The surface this binder covers, on a glycosyltransferase from Gammaproteobacteria, is a beta strand flanked by helices and loops. The binder, a 65-residue miniprotein, pairs its second strand with the target's strand and rests its helix and the rest of its sheet on either side.

Target sequence: RDLFAPSIGVAESRNKGIKKCKGKYIAFIDSDDLWEPNKLELQYIHLNAGMDIVCSNYVTFSENPMRIKNKRIAPQYIRYNDMLKSNFIGNLTGIYNSDKLGKIYQKKIGHEDYVMWLELIKRAKCCYCVQEYLAKYRESNKSLSGNKLRAIVWQWSIYRKELNMGLISTIYYFSSYIYNGILKRNN

Starting binder: MKIKAKNLSPELKESLERLFKLASEQNDGKPPFIRPIVIKDGDKVHIVIGIDPDAKNGIEVEELD

In silico complex, binder last:
């Protein structure tokens, strides 16, 4: 890696791709992550059947993709309220119908992909999750405790500032978010 | 159809090719449009993929700075 090269950041890079994209469906993958060879084929079946957003379960790894670190499992049908409690849609797994939902860009506010998928599922009302592990996400070893605190602070800000959610609802979804984060870690 | 882009992993290429075959079969042999857009940002590479099963243009890869 060239740590000294200028970087525009993940949101701006993906937005260049989203702006340039043509076609009905949009999907995302970073080069250091992996898809199973049959991923798109299996997810397309549900897109063709009328689902506007389709994702899958996925696994994580650190350095060796043969050594699975965590399993990320979502409900087969994911709704907006589910997404408020946990980020069930891995950016590397999601495919959405941009003709129907419009192109949604990623904001440079932390959790850039979560906010994008949250808006998309609000419009689509439902995301179908293929109940197979169709992708492998590469985790950074440097992101352990510092990123947890940052994620928690940003989640509250998303509810209060981005969504203008009332305080009682914020406490409810924030508590659910924390509980679900503990469950993901203990899998 | 075979994909020859150097910035796409073998697994990604196979996934795109399998989608291409399936979508073509469901559209009376008419090939879909699949367009991976590769965005390099320092040592990071992000890929955004556009898919249109109703288009006639096969698979194209575009690289952006």
């Amino acid at each position: 890696r060239d740590l000294f090269a200028p970087s525009i950041g993940v949101a701006e890079s993906r937005n260049k791709g989203i702006k340039k994209c043509k076609g009905k469906y949009i999907a995302f993958i970073d080069s250091d992550d992996l898809w199973e060879p049959n991923k798109l084929e299996l997810q397309y079946i549900h897109l063709n059947a009328g689902m506007d957003i389709v994702c899958s379960n996925y696994v994580t790894f650190s350095e060796n993709p043969m050594r699975i670190k965590n399993k990320r499992i979502a409900p087969q049908y994911i709704r907006y309220n589910d997404m408020l409690k946990s980020n069930f849609i891995g950016n590397l797994t999601g495919i959405y119908n941009s003709d129907k939902l419009g192109k949604i860009y990623q904001k440079k506010i932390g959790h850039e992909d979560y906010v994008m998928w949250l808006e998309l599922i609000k419009r689509a009302k439902c995301c179908y999750c293929v109940q197979e592990y169709l992708a492998k996400y590469r985790e950074s070893n440097k992101s352990l405790s510092g990123n947890k605190l940052r994620a928690i602070v940003w989640q509250w800000s998303i509810y209060r500032k981005e969504l203008n959610m009332g305080l009682i609802s914020t406490i409810y979804y924030f508590s659910s978010y924390i509980y679900n984060g503990i469950l993901k870690r203990n899998n | 159809m075979k994909i020859k882009a150097k910035n796409l992993s073998p697994e990604l290429k196979e996934s795109l090719e399998r989608l291409f075959k399936l979508a073509s079969e469901q559209n009376d042999g008419k090939p879909p449009f699949i367009r991976p857009i590769v965005i390099k940002d320092g040592d990071k590479v992000h890929i955004v993929i556009g898919i249109d099963p109703d288009a006639k243009n096969g698979i194209e890869v575009e690289e952006l700075d």

Every structure and every change in binding described here is computed, not measured. Each variant is built on and compared with the incumbent, the best design so far. Swaps are always in the binder.

Suppose D52->H is introduced into the starting binder. What happens to its binding?

Prediction: Probably little change at all. At the end of the second strand, aspartate and histidine both rest against target G23, so the negative charge seems dispensable. The swap is not kept.

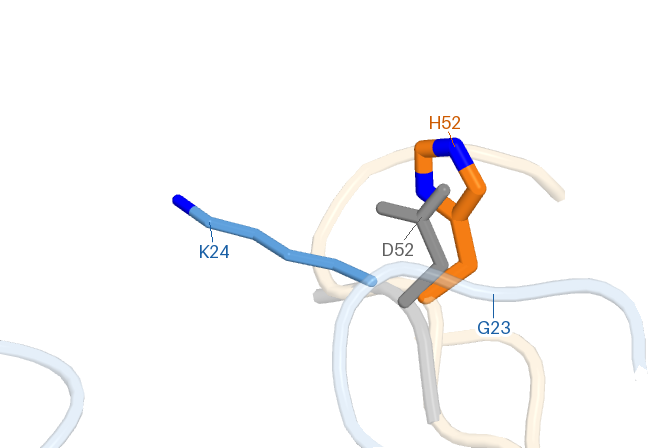
D52->H beside target G23 and K24, with the old side chain gray, the new one orange and target residues blue. Dashes in these pictures mark polar contacts in a single prediction; a bond that most other predictions lack is treated as absent in the text.

Does I47->L improve binding to the target?

Prediction: No, it makes binding worse, and I47 stays. Both residues pair their backbone with target I29 and pack against it, so the contacts do not explain the loss. Isoleucine's beta-branched side chain may simply suit the second strand better.

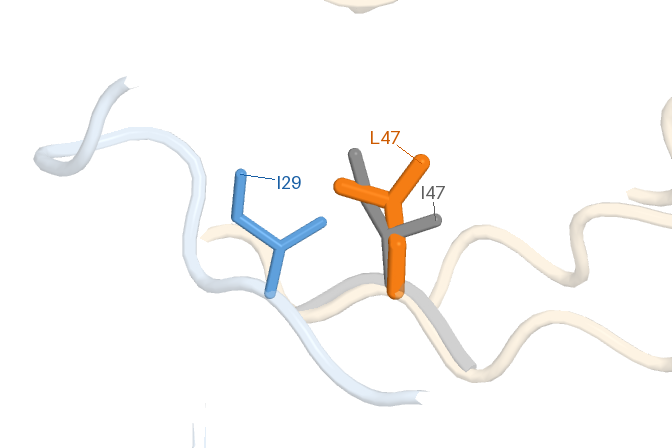
I47->L next to target I29.

Where does the variant with F33->S and D52->P stand relative to the incumbent?

Prediction: Far behind, so both swaps are dropped. In the first strand, serine gives up phenylalanine's contact with target K22. Proline still meets target G23, but neighboring binder P53 leaves target Y25 and Y44. Proline's constrained backbone may distort the strand's end, though this variant cannot separate the two swaps.

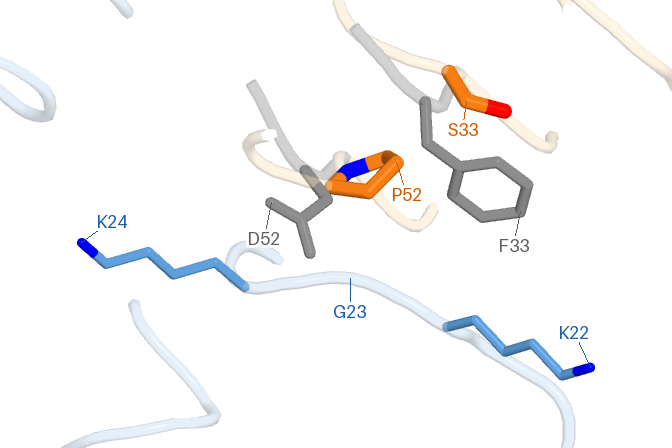
F33->S and D52->P with target K22, G23 and K24.

Does the F20->Y variant show enhanced affinity over the incumbent?

Prediction: No, comparable. Neither ring at this helix position touches the target consistently, which probably leaves the added hydroxyl little to do. F20 remains.

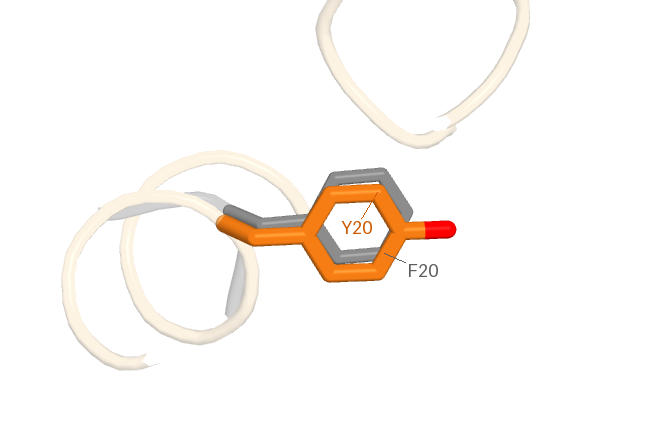
F20->Y, with no target residue near enough to draw.

Does D65->E help or hurt?

Prediction: Neither. The binder's terminal residue only grazes target K16, and lengthening the acid by one carbon does not change that. The incumbent stands.

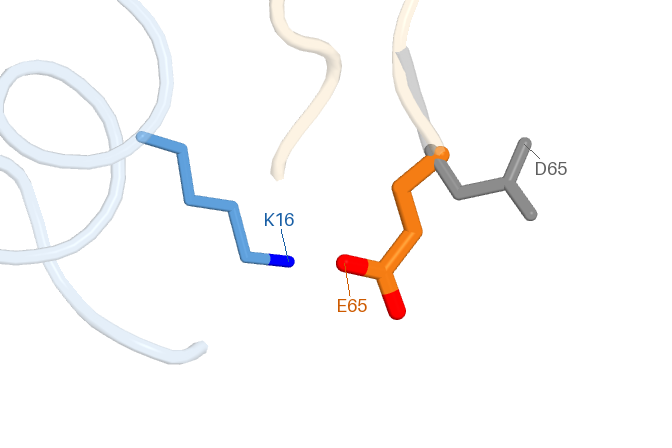
D65->E near target K16.

Suppose L22->V and D52->V are introduced together. What happens to binding?

Prediction: Probably very little, and neither is kept. Valine in the helix preserves leucine's contacts with target E41 and Y44, while valine in the strand still meets target G23. Target Y44 loses binder P53 but gains binder Q26, changes that may offset each other.

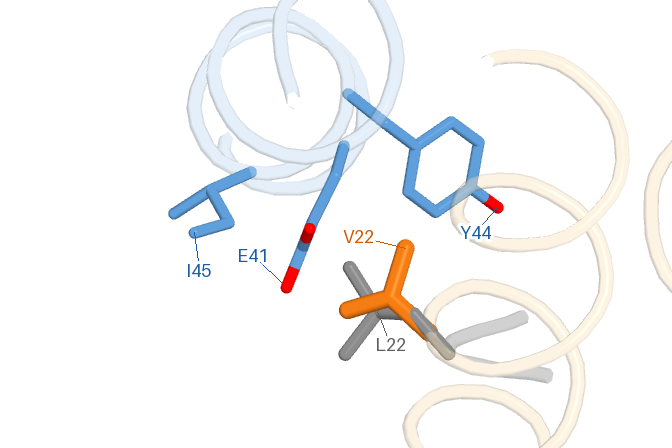
L22->V among target E41, Y44 and I45.

Does I39->Y improve binding?

Prediction: No, it weakens it, and I39 stays. This first-strand isoleucine lies against target S13 and G17. Tyrosine keeps both and adds a hydrogen bond to target R14, but binder D41 loses its packing against target I8 and its hydrogen bond to the backbone of target G9. The larger ring may disturb its neighbors more than the new bond repays.

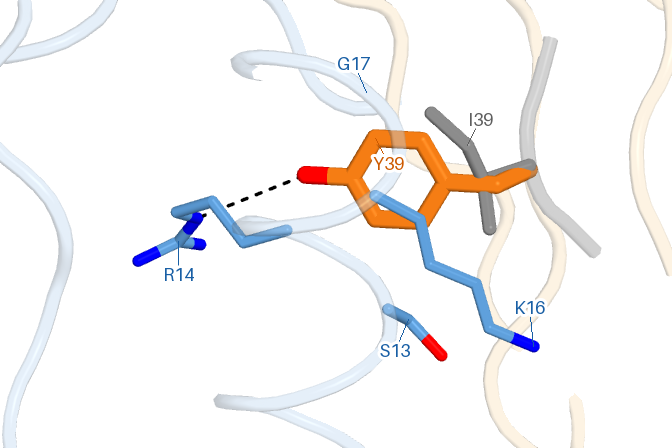
I39->Y with target S13, R14, K16 and G17.

Where does the variant with V45->R and L64->Y stand against the incumbent?

Prediction: Ahead, and it becomes the incumbent. In the second strand, arginine keeps the backbone pairing with target S31 and trades valine's packing there for another hydrogen bond through the backbone. In the third strand, leucine touches target K16 and K20, whereas tyrosine touches only K20. Binder I39 picks up target K16, and binder E62 loses its salt bridge to target K20. These mixed changes offer no clear explanation, and neither swap can be credited alone.

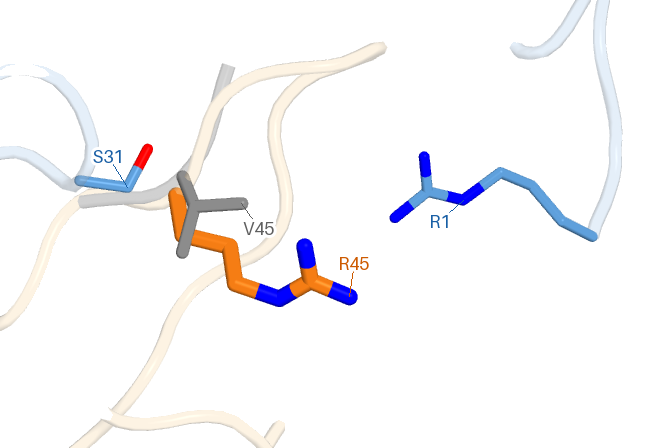
V45->R with target R1 and S31.

Does the variant with R18->H and D41->T show enhanced affinity?

Prediction: No, diminished, so both are discarded. On the binder's helix, R18 packs against target P37 and forms a salt bridge with target E41. The shorter, mostly neutral histidine makes no lasting contact. In the first strand, threonine replaces aspartate's contact with target G9 by a hydrogen bond to target S13. The lost salt bridge is a plausible cause, but it is not tested alone.

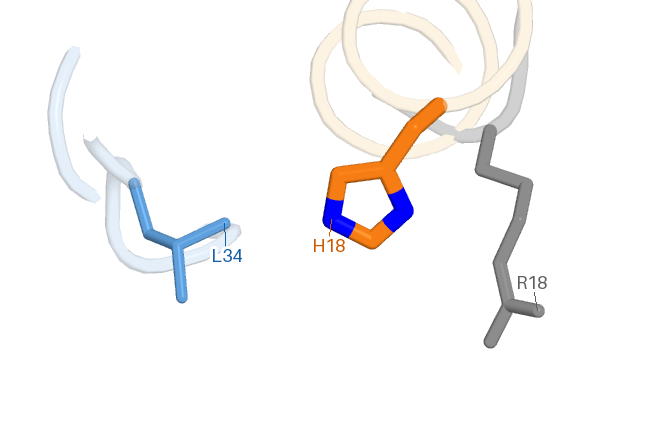
R18->H near target L34, with the old binder laid onto the new pose.

Does L22->F help or hurt?

Prediction: It helps, and F22 is carried forward. The ring retains leucine's contacts with target E41 and Y44 and extends to target I45. Covering more of this partly hydrophobic helix face probably outweighs the packing lost elsewhere, such as binder L16 against target L40.

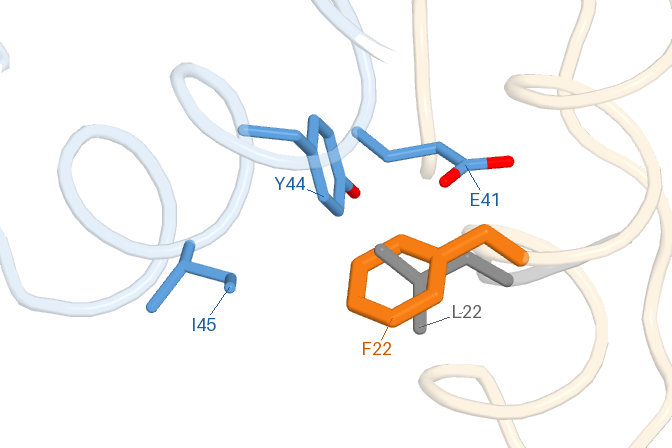
L22->F among target E41, Y44 and I45.

Suppose H46->F is introduced. What happens to binding?

Prediction: Probably little change, so H46 remains. This second-strand histidine touches target V10, S13 and D30 and hydrogen bonds to that aspartate. Phenylalanine cannot make the bond but adds packing against target R14, apparently an even trade.

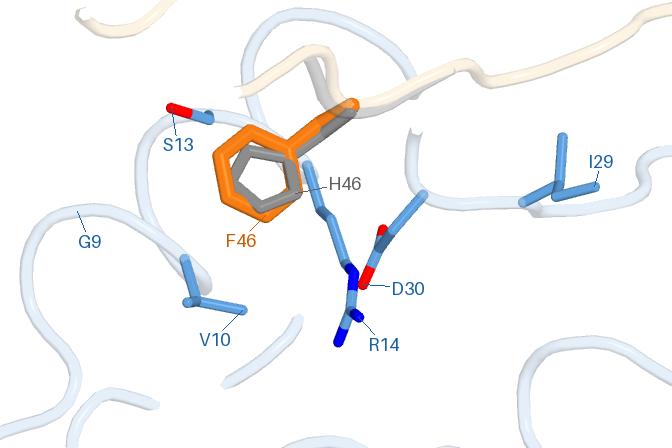
H46->F with target G9, V10, S13, R14, I29 and D30.

Do L19->K and K40->R together improve binding?

Prediction: No, they make it far worse, and neither is kept. Binder position 40, in the first strand, has no stable target contact with either residue. Binder L19, on the helix, sits against target L40 and Y44, whereas lysine bonds to the backbone of target D33 instead. Binder L12 also leaves target I29 and W35, and binder E14 leaves target P37. This suggests that a charge facing the hydrophobic patch displaces the helix.

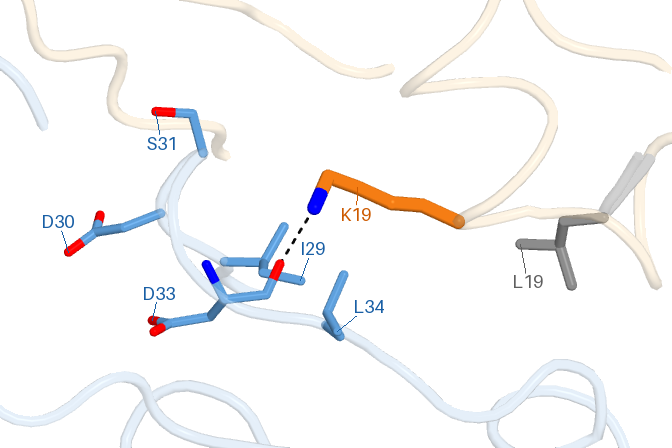
L19->K with target I29, D30, S31, D33 and L34, the old binder laid onto the new pose.

Where does the F33->Q variant stand relative to the incumbent?

Prediction: Level with it, so F33 stays. In the incumbent, the ring only brushes target K22, and glutamine holds no contact. That tolerance points toward proline as the likelier trouble in the earlier pairing of F33->S with D52->P.

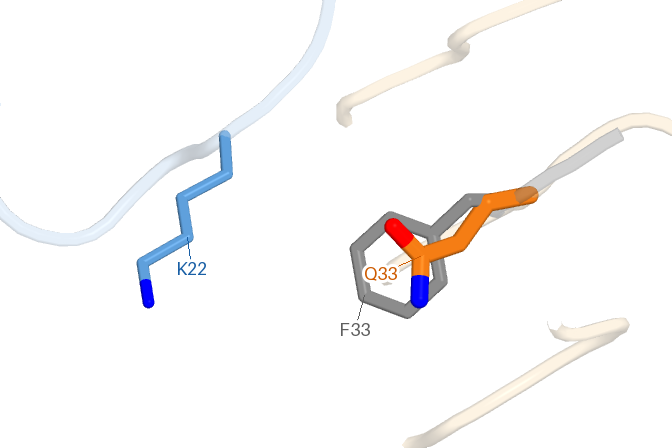
F33->Q beside target K22.

Does the variant with L19->K and I49->V show enhanced affinity?

Prediction: No, greatly diminished, and both are dropped. In the second strand, valine keeps isoleucine's backbone pairing with target A27 and its contact with target W35, adding some packing against A27. Lysine again abandons target L40 and Y44 for D33, and binder L12 and E14 lose the same contacts as before. As the swap shared by two large losses, L19->K is the likely cause.

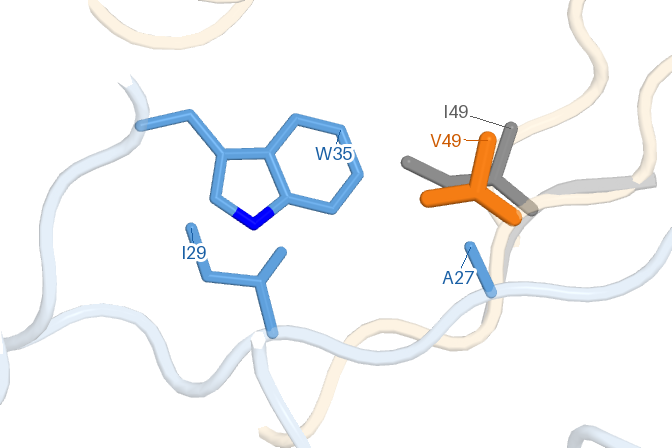
I49->V with target A27, I29 and W35.

Does R35->S help or hurt?

Prediction: It helps, and S35 is kept. The first-strand arginine places a positive charge close to target K22, also positive. Serine still touches that lysine and hydrogen bonds to its backbone, while binder D52 gains a bond to the backbone of target K24. Removing bulk and repulsion probably lets the sheet settle against this loop.

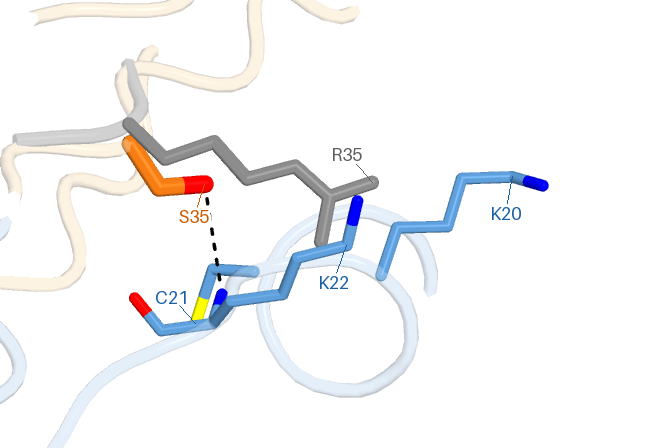
R35->S with target K20, C21 and K22.

The best design overall carries L22->F, R35->S, V45->R and L64->Y. It is predicted to bind far better than the start, with a confidently modelled interface.

Final binder: MKIKAKNLSPELKESLERLFKFASEQNDGKPPFISPIVIKDGDKRHIVIGIDPDAKNGIEVEEYD

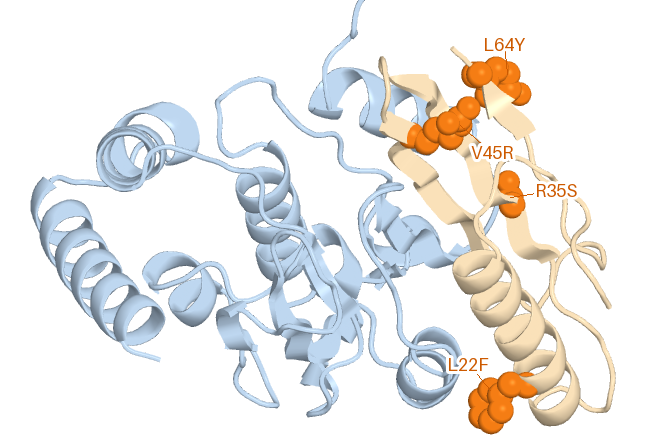
The final complex, target pale blue and binder pale orange, with side chains that differ from the start as orange spheres.

The predictions favor a binder whose positions 45, 47, 49 and 51 pair their backbones with the target between K24 and S31. Isoleucine is preferred to leucine at 47, and proline is best avoided at the otherwise tolerant 52. On the binder's helix, they favor hydrophobic leucine rather than lysine at 19, facing target L40 and Y44, an aromatic ring at 22 that reaches target I45, and probably arginine at 18 to pair with target E41.

Across the binder's sheet, they favor a small, uncharged polar residue over arginine at 35, near target K22, and isoleucine over bulky tyrosine at 39. Binder R45 and Y64 are supported only as a pair. The swaps tried singly at binder positions 20, 33, 46 and 65 leave predicted binding about the same.